Designing a minibinder against a dioxygenase ferredoxin subunit

A site built from strands and loops poses a chemical problem: nonpolar side chains lie beside charges and exposed backbone, so a binder must cover the former without stranding polar groups away from water. Our target is the ferredoxin subunit of phenylpropionate dioxygenase from Pseudonocardiaceae, and the binder has 81 residues.

Target sequence: MTRGIDHAIPVCSVDELQDGEAVRVPREQAGTADDITVFNDNGEYFALNDTCTHASASLAEGWVEDGQVECPLHSGAFCLRTGEALGLPAVTDTVAHRVDVLGRIVFLLPDESQLTDGSGHEPA

Starting binder: KELYENSSMKEVEDRFIVVVFKKLDGSYVVYVYDKKTDTQKRFDYSKIDMDKVDAKPDEKDNYFLIYKDENGNTVIEYIKN

The two are predicted to dock like this:
């Protein structure tokens, strides 16, 4: 699925997000139910909902390695590309969002399932 | 970490992607990506109206960068490719 760039959220320059680092995009900027964290893993960029599905832990503070992030509060891990929970104690998948790079800018393209509107609450 | 307080993006003239970041210290970074030439330039400002940054093509691959400064004055800068 491809969305036009005019719906993308600028996150940062590629020079500002090094291997193993993460940047959190507040939900107010993303227009989404949760904050979204953008990760660099070995030169590839990924995005997941920031809140670990098990607890109120931030995945932006997790351990990033080999295509996955480990929740800082629990040993559960998630696939960066898909959001899939990779085993106990993580049993509920999270949501992965698209990331594109244009020029030298990292852009977040939030998954449509997570978008909120300005008129009311959206389900998580 | 959060790197920027706010950001905006727009495509103008079916050619330029103008991205503005508001830094946590209140200053601004503007990136203009020119799809025609596949080039990008960065501009740093202490204070601008981040909603009023524009670009207009000129002769050859050159263009004008247009913005409002902190006093509301329009500034036009000529950008040579």
């Amino acid at each position: 699925m491809t969305r036009g760039i005019d719906h993308a959220i600028p996150v940062c320059s590629v020079d500002e997000l090094q291997d193993g680092e993460a940047v959190r995009v507040p939900r107010e900027q993303a227009g989404t139910a949760d904050d979204i964290t953008v990760f660099n893993d070995n030169g590839e960029y990924f995005a997941l909902n920031d809140t670990c599905t098990h607890a109120s832990a931030s995945l932006a503070e997790g351990w990033v390695e080999d295509g996955q992030v480990e929740c800082p509060l629990h040993s559960g891990a998630f696939c960066l590309r898909t959001g899939e929970a990779l085993g106990l104690p993580a049993v509920t998948d999270t949501v992965a969002h698209r990331v594109d790079v244009l020029g030298r800018i990292v852009f977040l393209l939030p998954d449509e399932s997570q978008l909120t509107d300005g008129s009311g609450h959206e389900p998580a | 970490k959060e790197l920027y307080e706010n950001s905006s993006m727009k495509e103008v003239e079916d050619r330029f992607i103008v991205v503005v970041f508001k830094k946590l210290d209140g200053s601004y970074v503007v990136y203009v990506y020119d799809k025609k030439t596949d080039t990008q330039k960065r501009f740093d400002y202490s204070k601008i109206d981040m909603d009023k940054v524009d670009a207009k093509p000129d002769e050859k691959d050159n263009y004008f960068l247009i913005y409002k400064d902190e006093n509301g004055n329009t500034v036009i800068e000529y950008i040579k490719n």

Nothing here is measured in a laboratory; every structure and outcome is a computed prediction. Each candidate carries mutations to the incumbent, the best design so far, and is compared with it.

1. Introducing lysine in place of the binder's Tyr33 is predicted to lower binding sharply. Tyr33, on the third strand, rests against the target's Leu102 and Gly103, whereas the lysine variant yields no reliable model of the complex. Presumably a flexible, charged chain is a poor substitute for a flat ring on this uncharged patch.

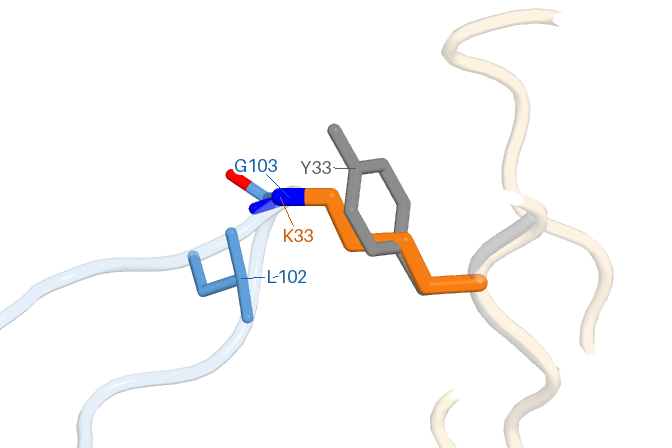
Lysine (orange) in place of Tyr33 (gray), overlaid on the incumbent's pose beside target Leu102 and Gly103 (blue). Here and below, any dashes link polar atoms that lie close in one sampled model; the text follows the consensus of the predictions, so the two can differ.

2. The candidate with proline in place of Glu11 and phenylalanine in place of Gln40, modelled with the target, seems no different as a binder. Position 11 gives up a marginal contact with target Ile5, while Phe40 packs against target Arg104 and Ile105, which glutamine only grazed. Added packing need not bring a net gain.

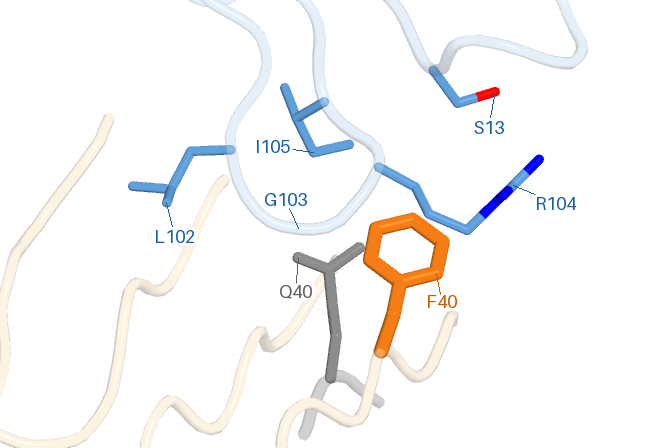
Phenylalanine in place of Gln40, near target Arg104 and Ile105.

3. With arginine in place of Lys1, the binder is predicted to hold the target more tightly. This terminal residue keeps its backbone hydrogen bond to target Arg24 and adds one to the backbone of Ala22. Elsewhere, binder Glu2 gains packing on Arg24, and binder Glu5 loses its bond to target Gln29. The gain may reflect this broader rearrangement as much as arginine's own bonding. This candidate becomes the incumbent.

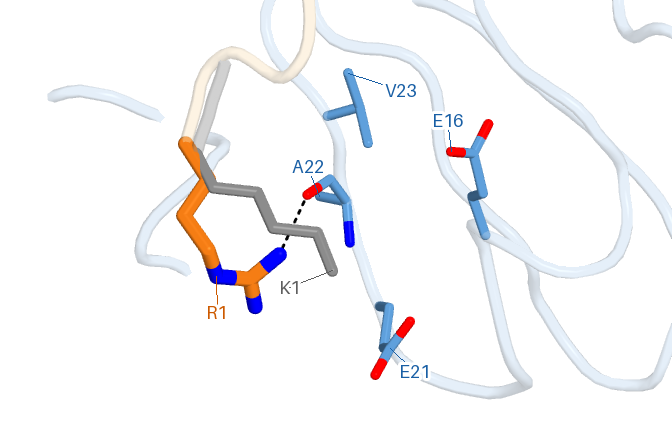
Arginine in place of Lys1, with target Glu16, Glu21, Ala22 and Val23.

4. Phenylalanine in place of Met9, with lysine in place of Thr37, pushes predicted binding upward. On the first strand, Phe9 keeps methionine's contacts with target Ile5, Pro10 and Phe107 and adds Ala8, although binder Val19 loses touch with Phe107. Loop position 37 makes no lasting contact either way. A ring plausibly suits this nonpolar patch, but the mutations are not tested separately. Both are carried forward.

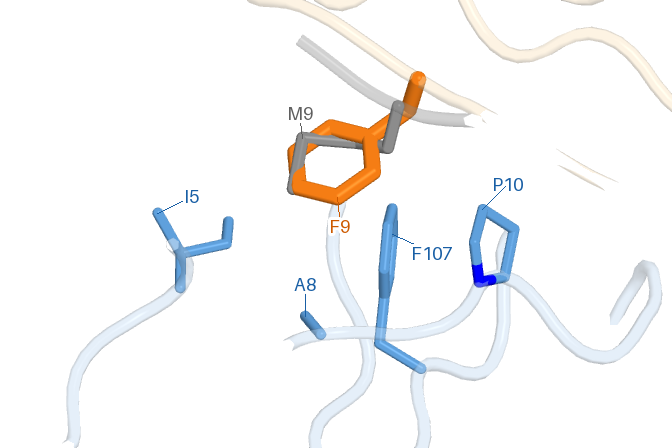
Phenylalanine in place of Met9, among target Ile5, Ala8, Pro10 and Phe107.

5. A candidate with glutamate in place of Ser8 and leucine in place of Phe9 is set against the incumbent, and its computed binding is inferior. Leucine touches the same target residues as phenylalanine, and position 8 still only brushes Pro10. However, binder Ser7 loses its hydrogen bonds to the target's Pro10 backbone and Gln29, which may outweigh small gains elsewhere.

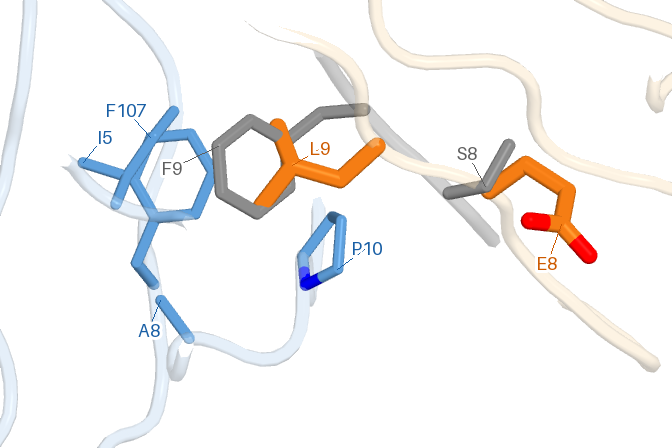
Leucine in place of Phe9 and glutamate in place of Ser8, with target Ile5, Ala8, Pro10 and Phe107.

6. Tryptophan in place of both Glu2 and Phe9 leaves the modelled complex about as stable as before. Trp2 trades a salt bridge with target Arg24 for wider packing that takes in Val25 and Asp35. Trp9 stays on the nonpolar patch and hydrogen-bonds to the backbone of target Ala8. There is room for larger rings, but no evident reward.

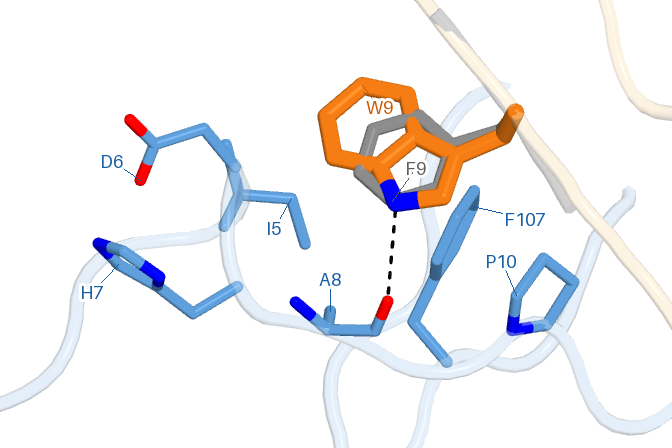
Tryptophan in place of Phe9, with target Ile5, Asp6, Ala8, Pro10 and Phe107.

7. Introducing isoleucine in place of Glu2 and threonine in place of Gln40 is expected to raise binding. Ile2 retains packing on target Arg24 and Pro26 without the salt bridge. On the fourth strand, Gln40 has been packing on target Arg104 and Ile105 and bonding to the Arg104 backbone; Thr40 instead packs on Gly103 and bonds to its backbone. Binder Phe21 loses contact with Ile105. A short hydroxyl side chain may fit this loop well, though either mutation could be responsible. The pair joins the incumbent.

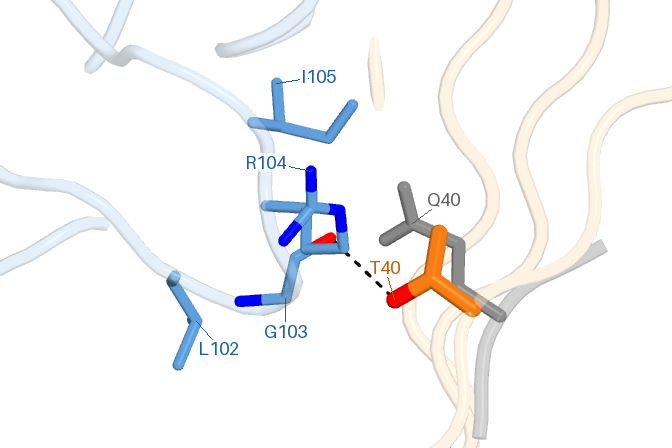
Threonine in place of Gln40, beside target Leu102, Gly103, Arg104 and Ile105.

8. The variant with aspartate in place of Arg1 and proline in place of Phe9 looks, in the model, about as good a binder as the incumbent. Arg1 by now bonds to the backbones of target Glu16 and Ala22, pairs with Glu21 and packs on Val23. Asp1 abandons these, keeps the backbone bond to Arg24 and forms a salt bridge with it. Pro9 covers only Ile5 and Pro10, but binder Ile17 and Val19 pick up target Ile5 and Phe107, respectively, perhaps compensating.

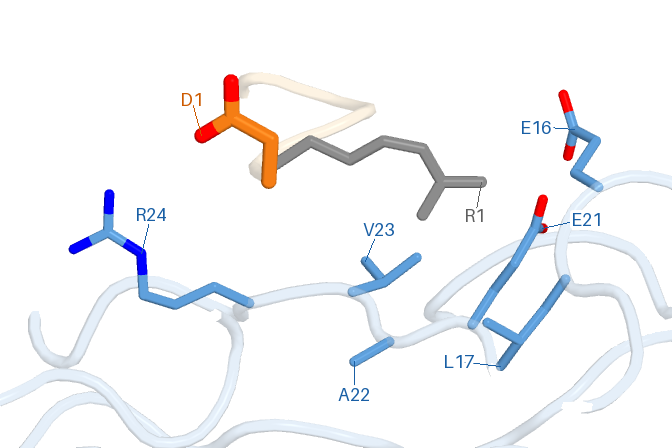
Aspartate in place of Arg1, with target Glu16, Glu21, Ala22, Val23 and Arg24.

9. With methionine in place of Ile2 and tyrosine in place of Phe9, the binder is predicted to hold the target about as tightly. Met2 keeps contact with target Pro26 but not Arg24. Tyr9 preserves the ring's packing and adds hydrogen bonds to the backbones of target Ile5 and Asp6. Such bonds may only repay the cost of displacing water.

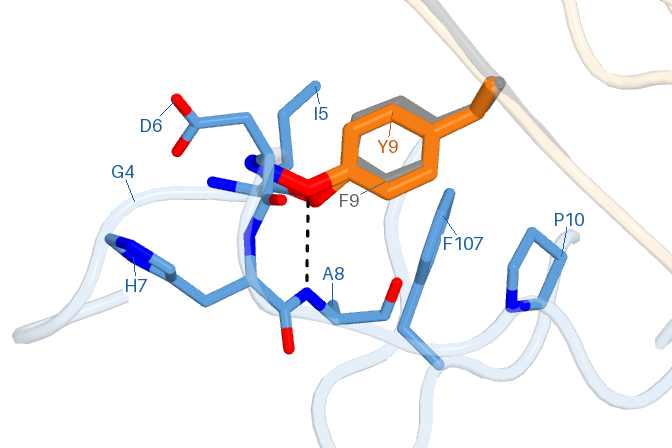
Tyrosine in place of Phe9, with target Ile5, Asp6, Ala8, Pro10 and Phe107.

10. Asparagine in place of Tyr4, with glutamate in place of Phe9, pushes predicted binding far downward. No dependable pose emerges. In the incumbent, Tyr4 lies against target Cys12 and Glu16 and hydrogen-bonds to the latter. Asparagine probably cannot cover that surface, and Glu9 would bring a charge to a nonpolar patch; their shares of the loss are unknown.

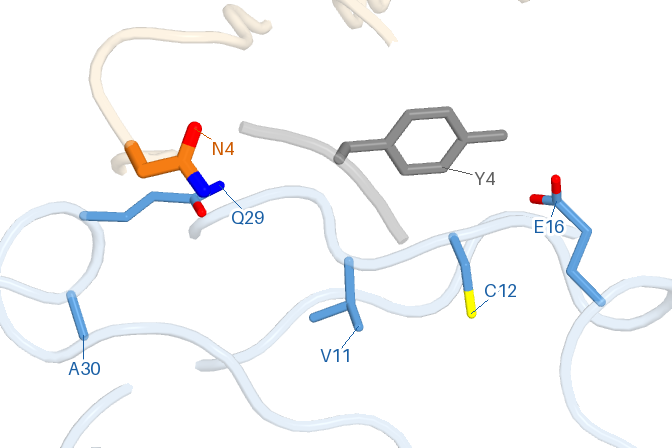
Asparagine in place of Tyr4, overlaid on the incumbent's pose near target Cys12 and Glu16.

11. Leucine in place of Arg1, set against the incumbent, is indistinguishable in computed binding. Only the backbone hydrogen bond to target Arg24 survives. Arginine's side-chain contacts thus appear dispensable in this incumbent, so they are an incomplete explanation for its earlier advantage over lysine.

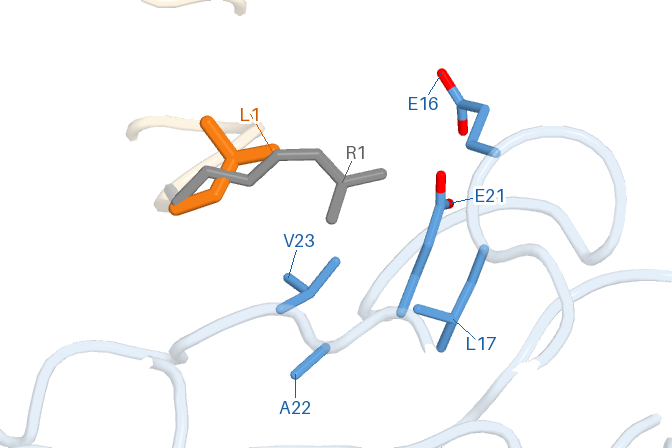
Leucine in place of Arg1, with target Glu16, Glu21, Ala22 and Val23.

12. Leucine in place of Ser7 destabilizes the modelled complex. Serine, on the first strand, hydrogen-bonds to the target's Pro10 backbone and to Gln29. Leucine packs against Ile9, Pro10 and Gln29 but cannot make those bonds, and binder Val19 slips off target Ile105. This position seems to call for a small hydroxyl rather than bulk.

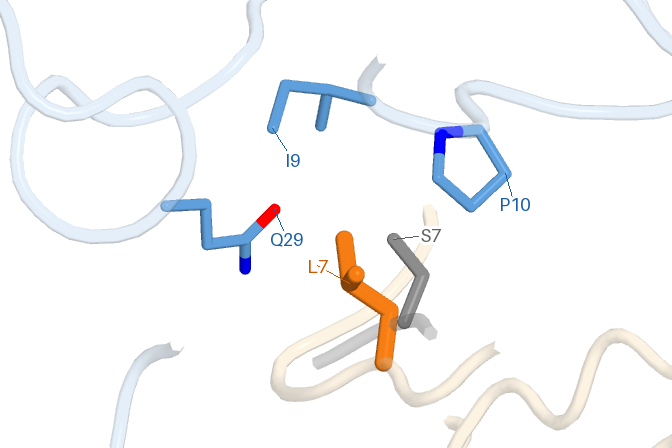
Leucine in place of Ser7, beside target Ile9, Pro10 and Gln29.

13. Introducing tyrosine in place of Arg1 and glutamine in place of Ser7 is predicted to lower binding. Tyr1 keeps contact with target Val23 and the backbone bond to Arg24, but loses arginine's other interactions. Gln7 still bonds to target Gln29, yet not to the Pro10 backbone. Since position 1 tolerates leucine, that missing bond is the likelier cause.

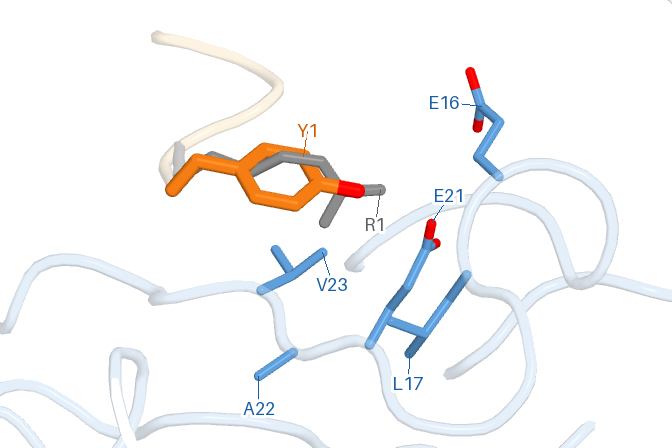
Tyrosine in place of Arg1, with target Glu16, Glu21, Ala22 and Val23.

14. The variant with methionine in place of Phe9 and arginine in place of Val19 appears a much weaker binder in the model, which cannot place it with confidence. Val19, on the second strand, sits against target Pro10 and Ile105. Earlier designs dock with Met9, so suspicion falls on forcing a long, charged arginine into this nonpolar space.

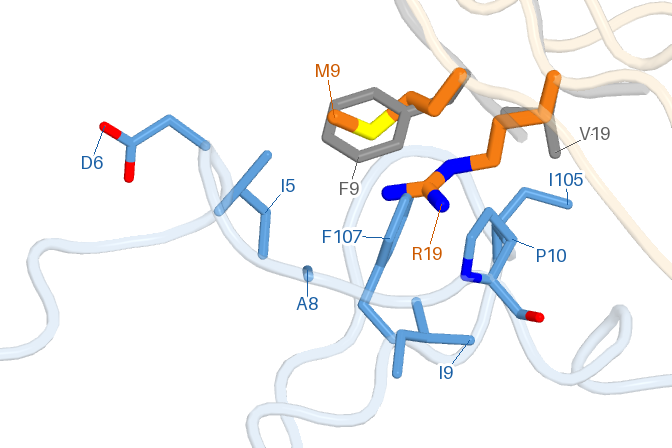
Arginine in place of Val19 and methionine in place of Phe9, overlaid on the incumbent's pose near target Pro10, Ile105 and Phe107.

15. With asparagine in place of both Leu3 and Arg42, the binder is expected to hold the target less tightly. Leu3's packing on target Cys12 and Val23 disappears, as does Arg42's salt bridge to target Glu16. Binder Arg1 also loses its links to Glu16, Glu21 and Arg24, suggesting that the terminal loop has loosened. Either mutation could contribute.

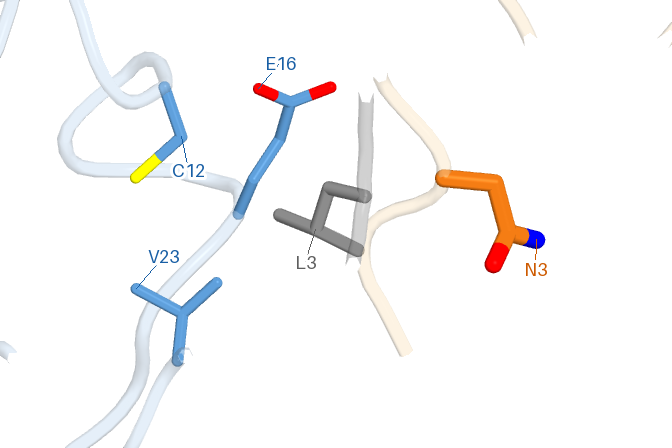
Asparagine in place of Leu3, with target Cys12, Glu16 and Val23.

16. Serine in place of Asn6, with valine in place of Ser8, leaves predicted binding essentially where it is. Before and after, these first-strand positions only skim target Gln29 and Pro10, respectively, which may explain their tolerance.

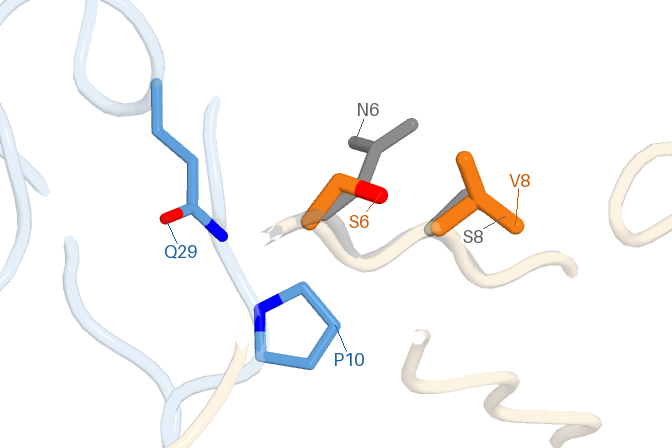
Serine in place of Asn6 and valine in place of Ser8, near target Pro10 and Gln29.

17. Tyrosine in place of Glu5, with proline in place of Ser46, is computed to bind much as the incumbent does. Position 5 remains at the fringe of target Gln29, and loop position 46 has no persistent target contact with either residue.

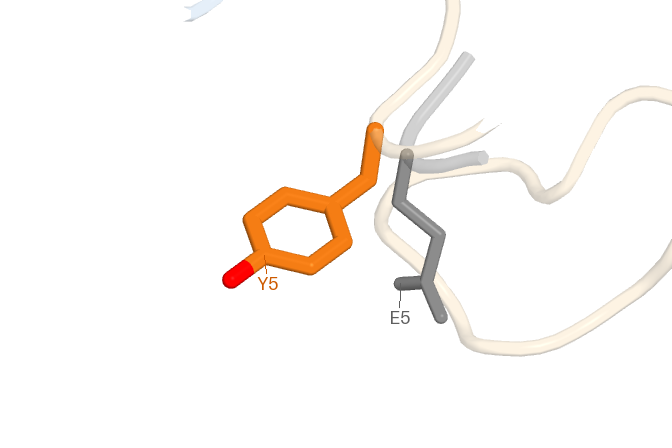
Tyrosine in place of Glu5, with no target residue near enough to draw.

The best design overall is candidate 7, carrying Arg1, Ile2, Phe9, Lys37 and Thr40. Its interface is modelled with confidence, and its predicted binding is far better than the starting binder's.

Final binder: RILYENSSFKEVEDRFIVVVFKKLDGSYVVYVYDKKKDTTKRFDYSKIDMDKVDAKPDEKDNYFLIYKDENGNTVIEYIKN

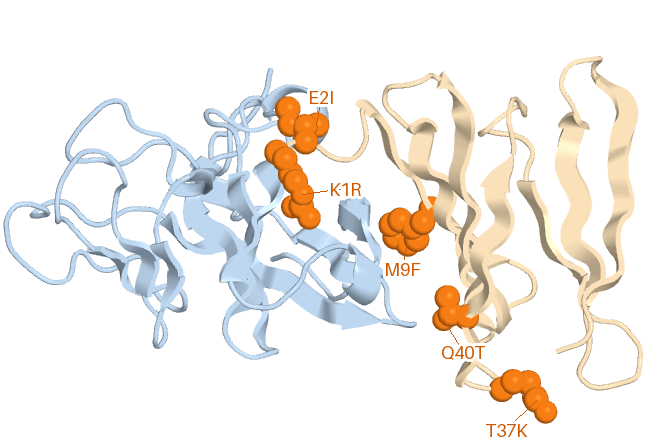
The final complex, with the target pale blue, the binder pale orange and side chains that differ from the start as orange spheres.

The predictions favor a largely nonpolar binder face with well-placed hydroxyls. The clearest preferences are for Tyr33 against target Leu102 and Gly103, and for the small Ser7 bonding to the Pro10 backbone. Paired mutations suggest keeping compact, nonpolar Val19 against target Pro10 and Ile105, aromatic Tyr4 on Cys12 and Glu16, nonpolar Leu3 on Cys12 and Val23, and positive Arg42 opposite Glu16. Binder Phe21 and Tyr31 also pack in the interface but are untested.

Phe9 over the target's Ile5, Pro10 and Phe107 is a favored choice, though other rings, even proline, are tolerated alongside further mutations. Ile2 and Thr40 are favored as a pair. Position 1 accepts varied side chains while its backbone bonds to target Arg24. The models argue against lysine at binder position 33, larger side chains at 7 and, less directly, charge at 9 or 19 and short polar residues at 3 or 4.